# Editing a nanobody against a Fundidesulfovibrio nitrogen assimilation regulatory protein

Target, nitrogen assimilation regulatory protein from Fundidesulfovibrio: MATAASNPPTVILADRNRHIRELLAREFAREGYAVKGCGLGREAALLAAAEGDILVVDGELPDMDAGRVVSEVRRVRPGLPVAVYAHEEDEARPCLGQPMVFYVPKRDDPAGLVKAVLEALRARPTGPAG

Starting nanobody, numbered sequentially like the target: QVQLVESGGGLVQAGGSLRLSCAASGSISNIYLMGWYRQAPGKQRELVAAILDSGSTYYADSVKGRFTISRDNAKNTVYLQMNSLKPGDTAVYYCNLIQVRGPIASNYWGQGTQVTVSS

Folding the sequences together gives this model.
Amino acid sequence: MATAASNPPTVILADRNRHIRELLAREFAREGYAVKGCGLGREAALLAAAEGDILVVDGELPDMDAGRVVSEVRRVRPGLPVAVYAHEEDEARPCLGQPMVFYVPKRDDPAGLVKAVLEALRARPTGPAG
Amino acid sequence: QVQLVESGGGLVQAGGSLRLSCAASGSISNIYLMGWYRQAPGKQRELVAAILDSGSTYYADSVKGRFTISRDNAKNTVYLQMNSLKPGDTAVYYCNLIQVRGPIASNYWGQGTQVTVSS
């Protein structure tokens, strides 16, 4: 009863740009998510290995490509949903052959990006078909 | 099943040192990584340091150069040497262990040990 209701779902958010992380975190919070942000792919892979309910990764990280981040996370969390946002699908293509990985086109508005991420997550079966 | 027991926490003056230990027991094999997280009151739990089975290490920027993680594989124990402690390092420190056996991964947490740094 109490434990499920008291723990908001957590997004691990990787984007090198601190201002973008802050904007996205605010929009995820409006949707009821806690956010743990980081600027490096290495940090994202380590955080997502141990915690989080979804991973949201910028396709352009300074230390690792997003495909490498997803690969490392999949070794320990094969069912963790991952959204990769990038200007072009080609930037996300190394990630997309893996289950539960979604490409989301970058948008100018943070609220629109967050909605697109959450719509991708909700389109997957979560009920009896699971 | 794996149990993690942290020790070595306590009260220390700013500038001092502490060494945390985390001993893993139970069905211990195929340890992928061990690490330390910390949580201060009113804040989210944050990753402090990790060591992978490869020997590779990670440190949060706030602790680089002051903290050192090491691992004794024979004892299945990870250590966090914390030097030059600051009041901002005050938190409960949690040990984390991730075990990977083929397609199966397991994630374990300790109960935490308090570190308090007084000015």

All structures and effects here come from computer predictions of the interface, not from measurements.

## CDR3 and the target's V76

Round 1 makes two edits in the binder's CDR3, Q99E and A105S, and the predicted effect is positive. Position 99 has no steady contact with the target as either glutamine or glutamate. A105 rests against the target's V76, and serine keeps that contact while adding a hydrogen bond to the V76 backbone. A hydroxyl on a small side chain is a plausible source of the gain, but neither edit is tested alone. Both enter the working design.

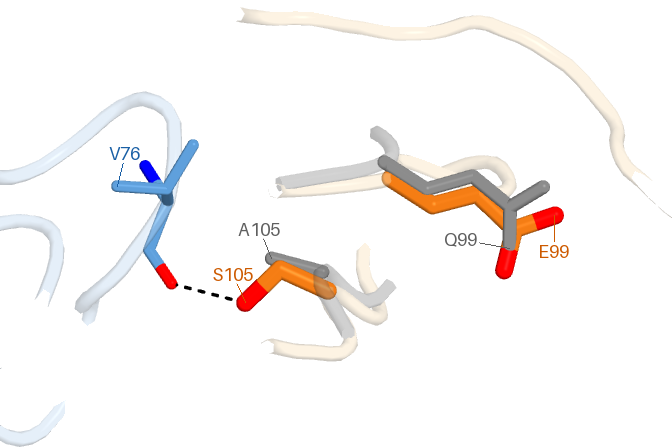
A105S and Q99E with the target's V76, showing old side chains in gray, new ones in orange and target residues in blue. In every panel, a dashed line is a polar contact in that particular model; the text follows the consensus of the predictions, so the two can differ.

Round 2 tries V100I, also in CDR3, with a positive predicted effect. Valine only grazes the target's V76, whereas isoleucine lies against both V76 and R75. The extra carbon probably lets it reach a greasy surface formed by the valine and the arginine's aliphatic stem. I100 is carried forward.

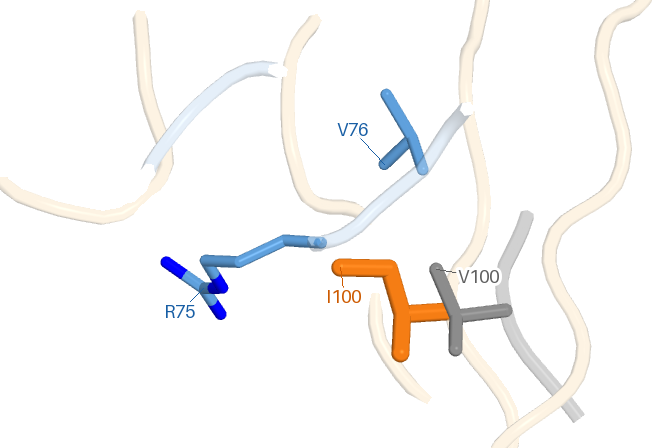
V100I with the target's R75 and V76.

## CDR2 and CDR3 along the helix from R42 to A50

Round 3 pairs A50L in CDR2 with I98V in CDR3. The predicted effect is strongly negative. In the working design, the binder's A50 meets the target's L46, and I98 sits against the target's A49, A50 and V76. The variant has no reliable docking arrangement. Leucine may crowd one contact, or valine may underfill the other, but the pair cannot be separated. Neither is kept.

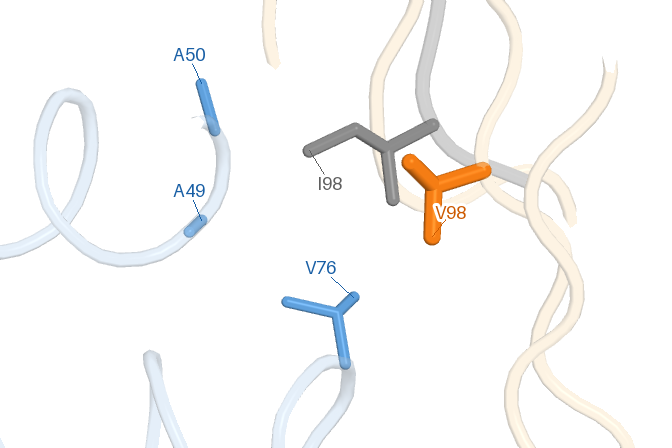
I98V with the target's A49, A50 and V76.

In round 4, the CDR2 edit L52I has a large negative predicted effect. L52 lies against the target's L46, but the variant docks differently, with I52 against the target's A50. Isoleucine branches closer to the backbone than leucine, so shape may matter here even when size and hydrophobicity are preserved. L52 stays.

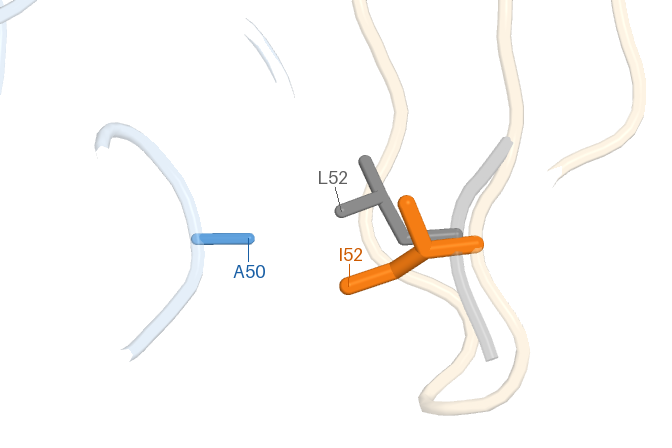
L52I with the target's A50, the two binders superimposed.

Round 5 introduces Y58R in CDR2, and the predicted effect is sharply negative. Tyrosine covers the target's R42, E43 and L46 and hydrogen-bonds to E43. Arginine retains only the L46 contact. Farther away, framework residues Q44 and W109 lose their packing against the target's K36 and A50, respectively. Arginine could in principle pair with E43, but no salt bridge appears, and it probably replaces the flat ring poorly, especially beside the positive R42. The edit is dropped.

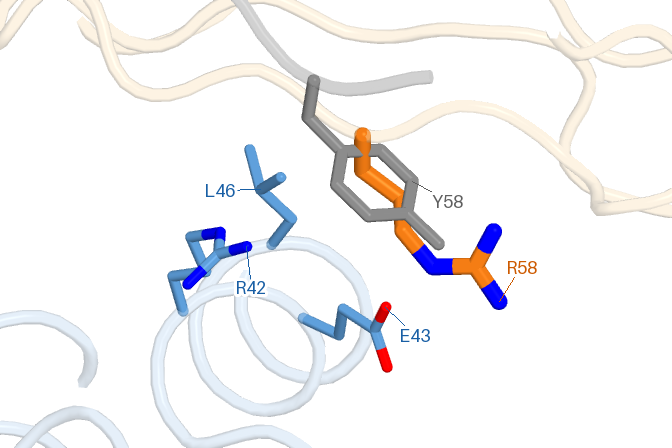
Y58R with the target's R42, E43 and L46.

Round 6 combines L52N and D53S in CDR2, for a strongly negative predicted effect. Before the edits, L52 contacts the target's L46 and D53 just brushes its R75. Afterward, the binder cannot be placed with confidence. Asparagine offers less nonpolar surface to L46, and serine removes a negative charge near R75, so either could contribute. Both are discarded.

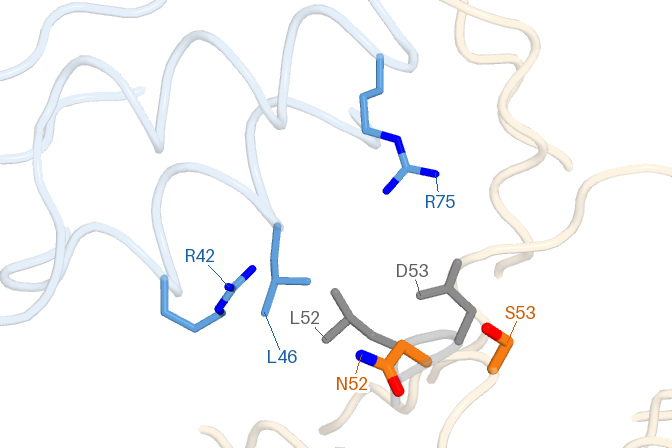
L52N and D53S overlaid on the working design's pose, with the target's R42, L46 and R75.

Round 7 tests I98F in CDR3. Its predicted effect is negative by a wide margin. The isoleucine fits against the target's A49, A50 and V76, while the phenylalanine variant yields no trustworthy complex. A rigid ring may be too bulky for the space over these small side chains. I98 remains.

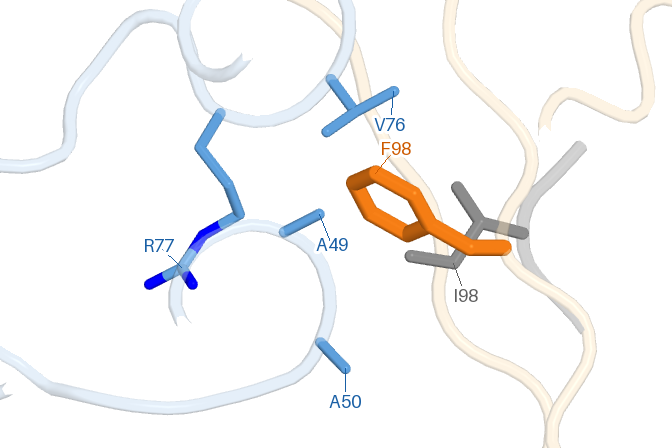
I98F overlaid on the working design's pose, with the target's A49, A50, V76 and R77.

Round 8 joins A50Y with Y58R, both in CDR2, and the predicted effect is heavily negative. The binder's A50 and Y58 normally share the target's L46, with Y58 also reaching R42 and E43. No dependable pose emerges with the edits. Y58R has a large cost by itself, so this result says little about tyrosine at position 50. The working design is unchanged.

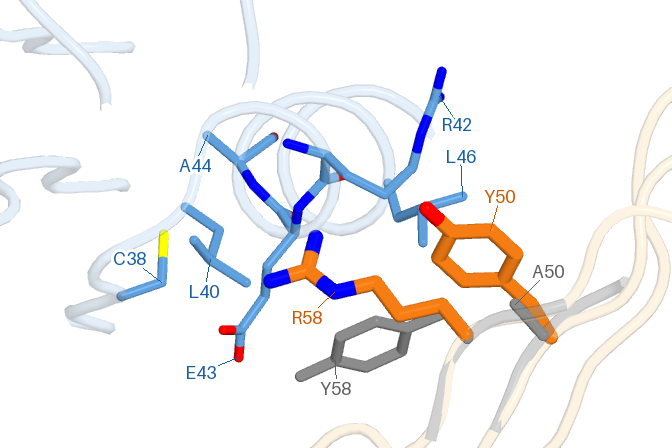
A50Y and Y58R overlaid on the working design's pose, with the target's C38, L40, R42, E43, A44 and L46.

## CDR1 and CDR2 around the target's L46 and R75

Round 9 makes the CDR1 edit L33I, whose predicted effect is large and negative. L33 makes only glancing contact with the target's L46 and A49. I33 sits against the target's L46 and L47, but in a different docking arrangement, so this is not simply a tighter version of the old interface. The light original contact does not explain the size of the loss. Leucine is retained.

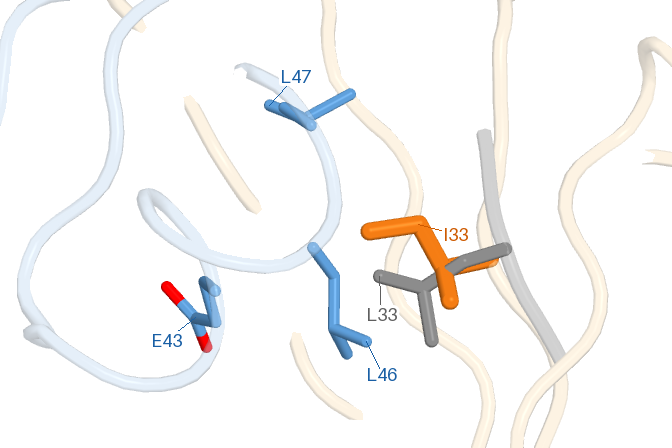
L33I with the target's E43, L46 and L47, the two binders superimposed.

For Y58N in CDR2, round 10 gives a strongly negative predicted effect. In place of tyrosine's contacts with the target's R42, E43 and L46, there is no well-defined complex. Asparagine can form hydrogen bonds but is much shorter. Taken with Y58R, this suggests that polarity is not enough and that the position needs a broad ring with a polar tip. Y58 stays.

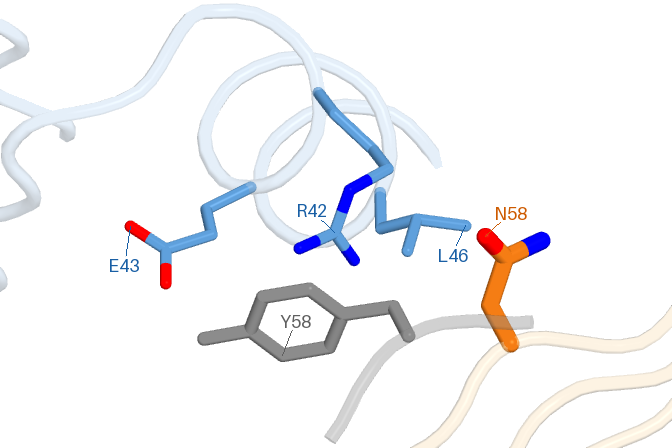
Y58N with the target's R42, E43 and L46.

Round 11 combines Y32D in CDR1 with I100W in CDR3. The predicted effect is steeply negative. In the working design, Y32 and I100 both lie against the target's R75 and V76. The variant docks another way: D32 forms a salt bridge with the target's K36, while W100 contacts its K36, C38 and L47 and hydrogen-bonds to the G37 backbone. These new interactions apparently do not make up for leaving the original arrangement, though neither edit can be singled out. Both are set aside.

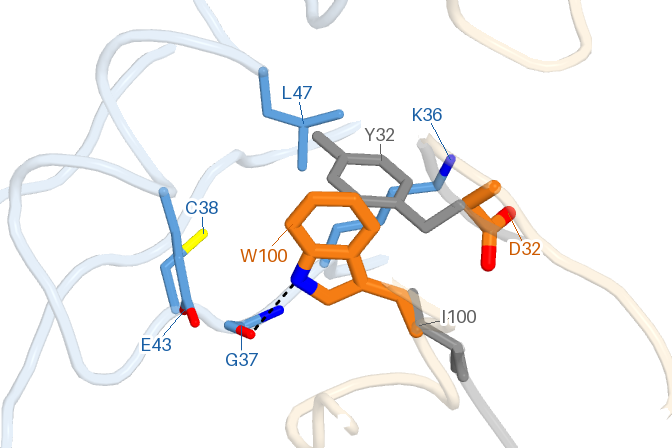
Y32D and I100W with the target's K36, G37, C38, E43 and L47, the two binders superimposed.

## CDR3 and CDR2 between the target's A50, R75 and R42

Round 12 changes CDR3 with N107T, and the predicted effect is strongly negative. N107 hydrogen-bonds to the backbone of the target's A50, whereas the threonine variant has no reliable placement. Threonine is polar too, but its hydroxyl may not reach as far as the asparagine amide. N107 is kept.

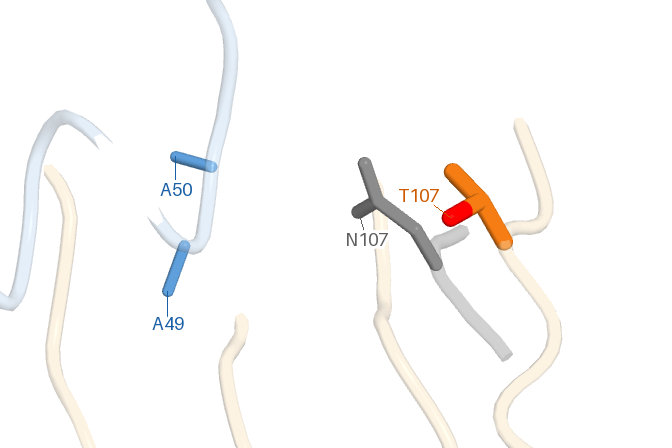
N107T with the target's A49 and A50.

In round 13, D53E in CDR2 produces a large negative predicted effect. D53 has only a faint contact with the target's R75, and with glutamate the position of the whole binder becomes uncertain. The charge is preserved and the side chain is just one carbon longer, so the contacts leave this result unexplained. The aspartate remains.

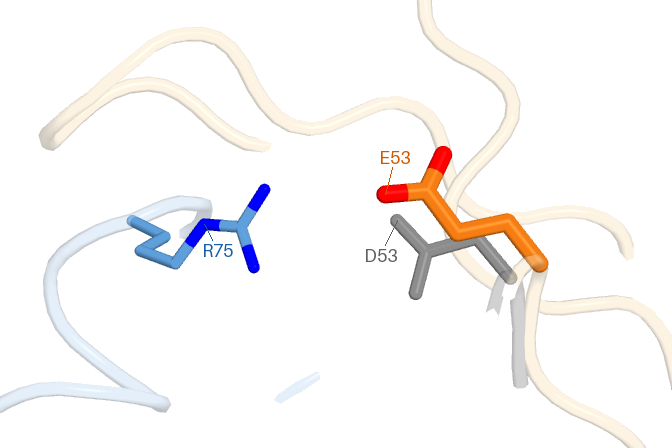
D53E overlaid on the working design's pose, with the target's R75.

Round 14 tries I98S in CDR3, for a predicted effect that is severely negative. Isoleucine bridges the target's A49, A50 and V76, and the serine variant gives no convincing pose. Serine is probably too small and polar to cover this patch. Since the larger phenylalanine also fares poorly, the site seems to want a mid-sized aliphatic side chain. I98 is left in place.

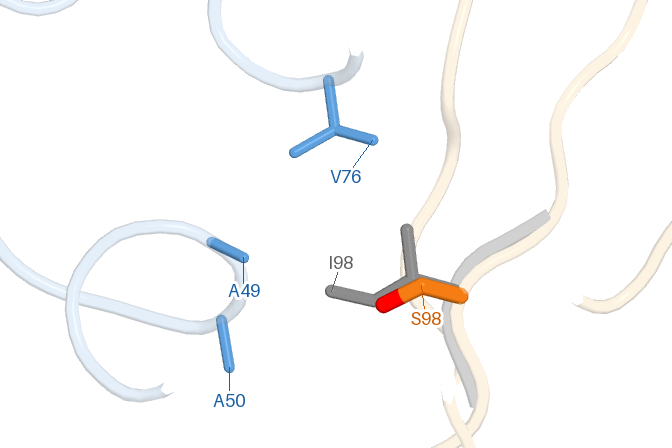
I98S overlaid on the working design's pose, with the target's A49, A50 and V76.

Round 15 makes the CDR2 edit L52Y, and the predicted effect is positive. Leucine contacts the target's L46. Tyrosine keeps that contact, extends along the target's R42 and hydrogen-bonds to it. The binder's L33 also settles against L46. Like leucine, and unlike isoleucine, tyrosine is unbranched at its first side-chain carbon, and it offers the nonpolar surface that asparagine lacks. That may preserve the fit while adding reach. Y52 joins the working design.

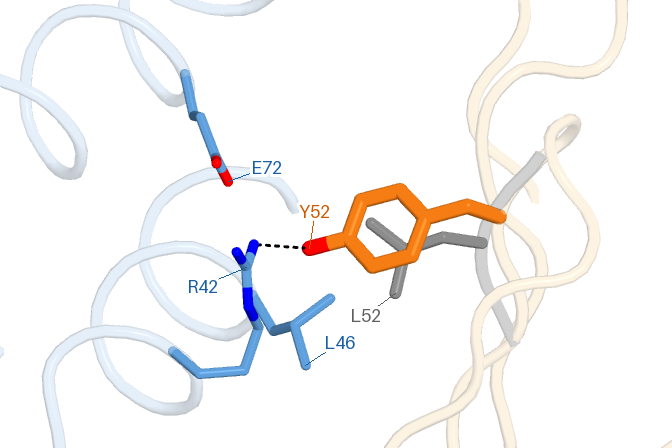
L52Y with the target's R42, L46 and E72.

## What the target wants from a binder

The best design carries L52Y, Q99E, V100I and A105S. Its modelled interface is confident, and its predicted effect relative to the starting nanobody is strongly positive.

Final sequence: QVQLVESGGGLVQAGGSLRLSCAASGSISNIYLMGWYRQAPGKQRELVAAIYDSGSTYYADSVKGRFTISRDNAKNTVYLQMNSLKPGDTAVYYCNLIEIRGPISSNYWGQGTQVTVSS

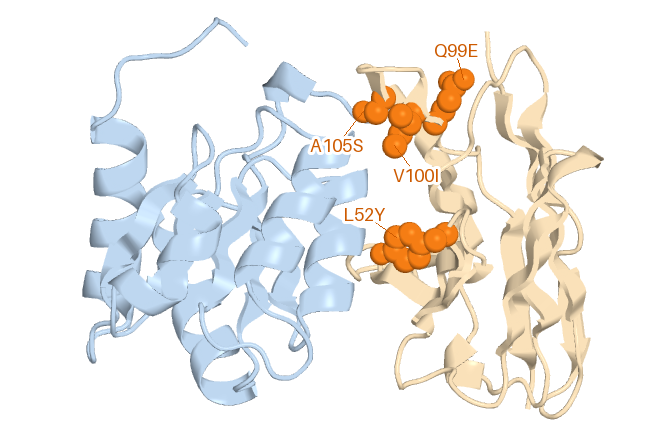
The whole final complex, with the target in pale blue, the binder in pale orange and side chains that differ from the start as orange spheres.

The predictions favor a binder that covers the target's L46 with nonpolar side chains. The binder's L33, L47 and A50 gather there, along with Y52 and Y58, whose rings extend the coverage and whose polar tips suit the target's R42 and E43, respectively.

Over the target's A49, A50 and V76, they favor isoleucine at binder position 98. Beside it, Y32 and I100 cover the target's R75 and V76, with isoleucine preferred to valine at position 100. Compact polar residues meet the target's backbone: N107 at A50 and S105 at V76, although S105 was only tested together with E99. The framework also takes part, with W109 against the target's A50 and Q44 and R45 at the strand bearing its V35 and K36. These framework positions were never varied.

The predictions argue against a ring or a small polar residue at binder position 98, and against arginine or asparagine at 58. They also disfavor the seemingly mild edits L33I, L52I, D53E and N107T, and enlarging the binder's A50 finds no support, though it was never tried alone. Overall, they favor keeping the existing pose and extending its contacts at the edges, with side chains that hold their old partners while reaching a new one.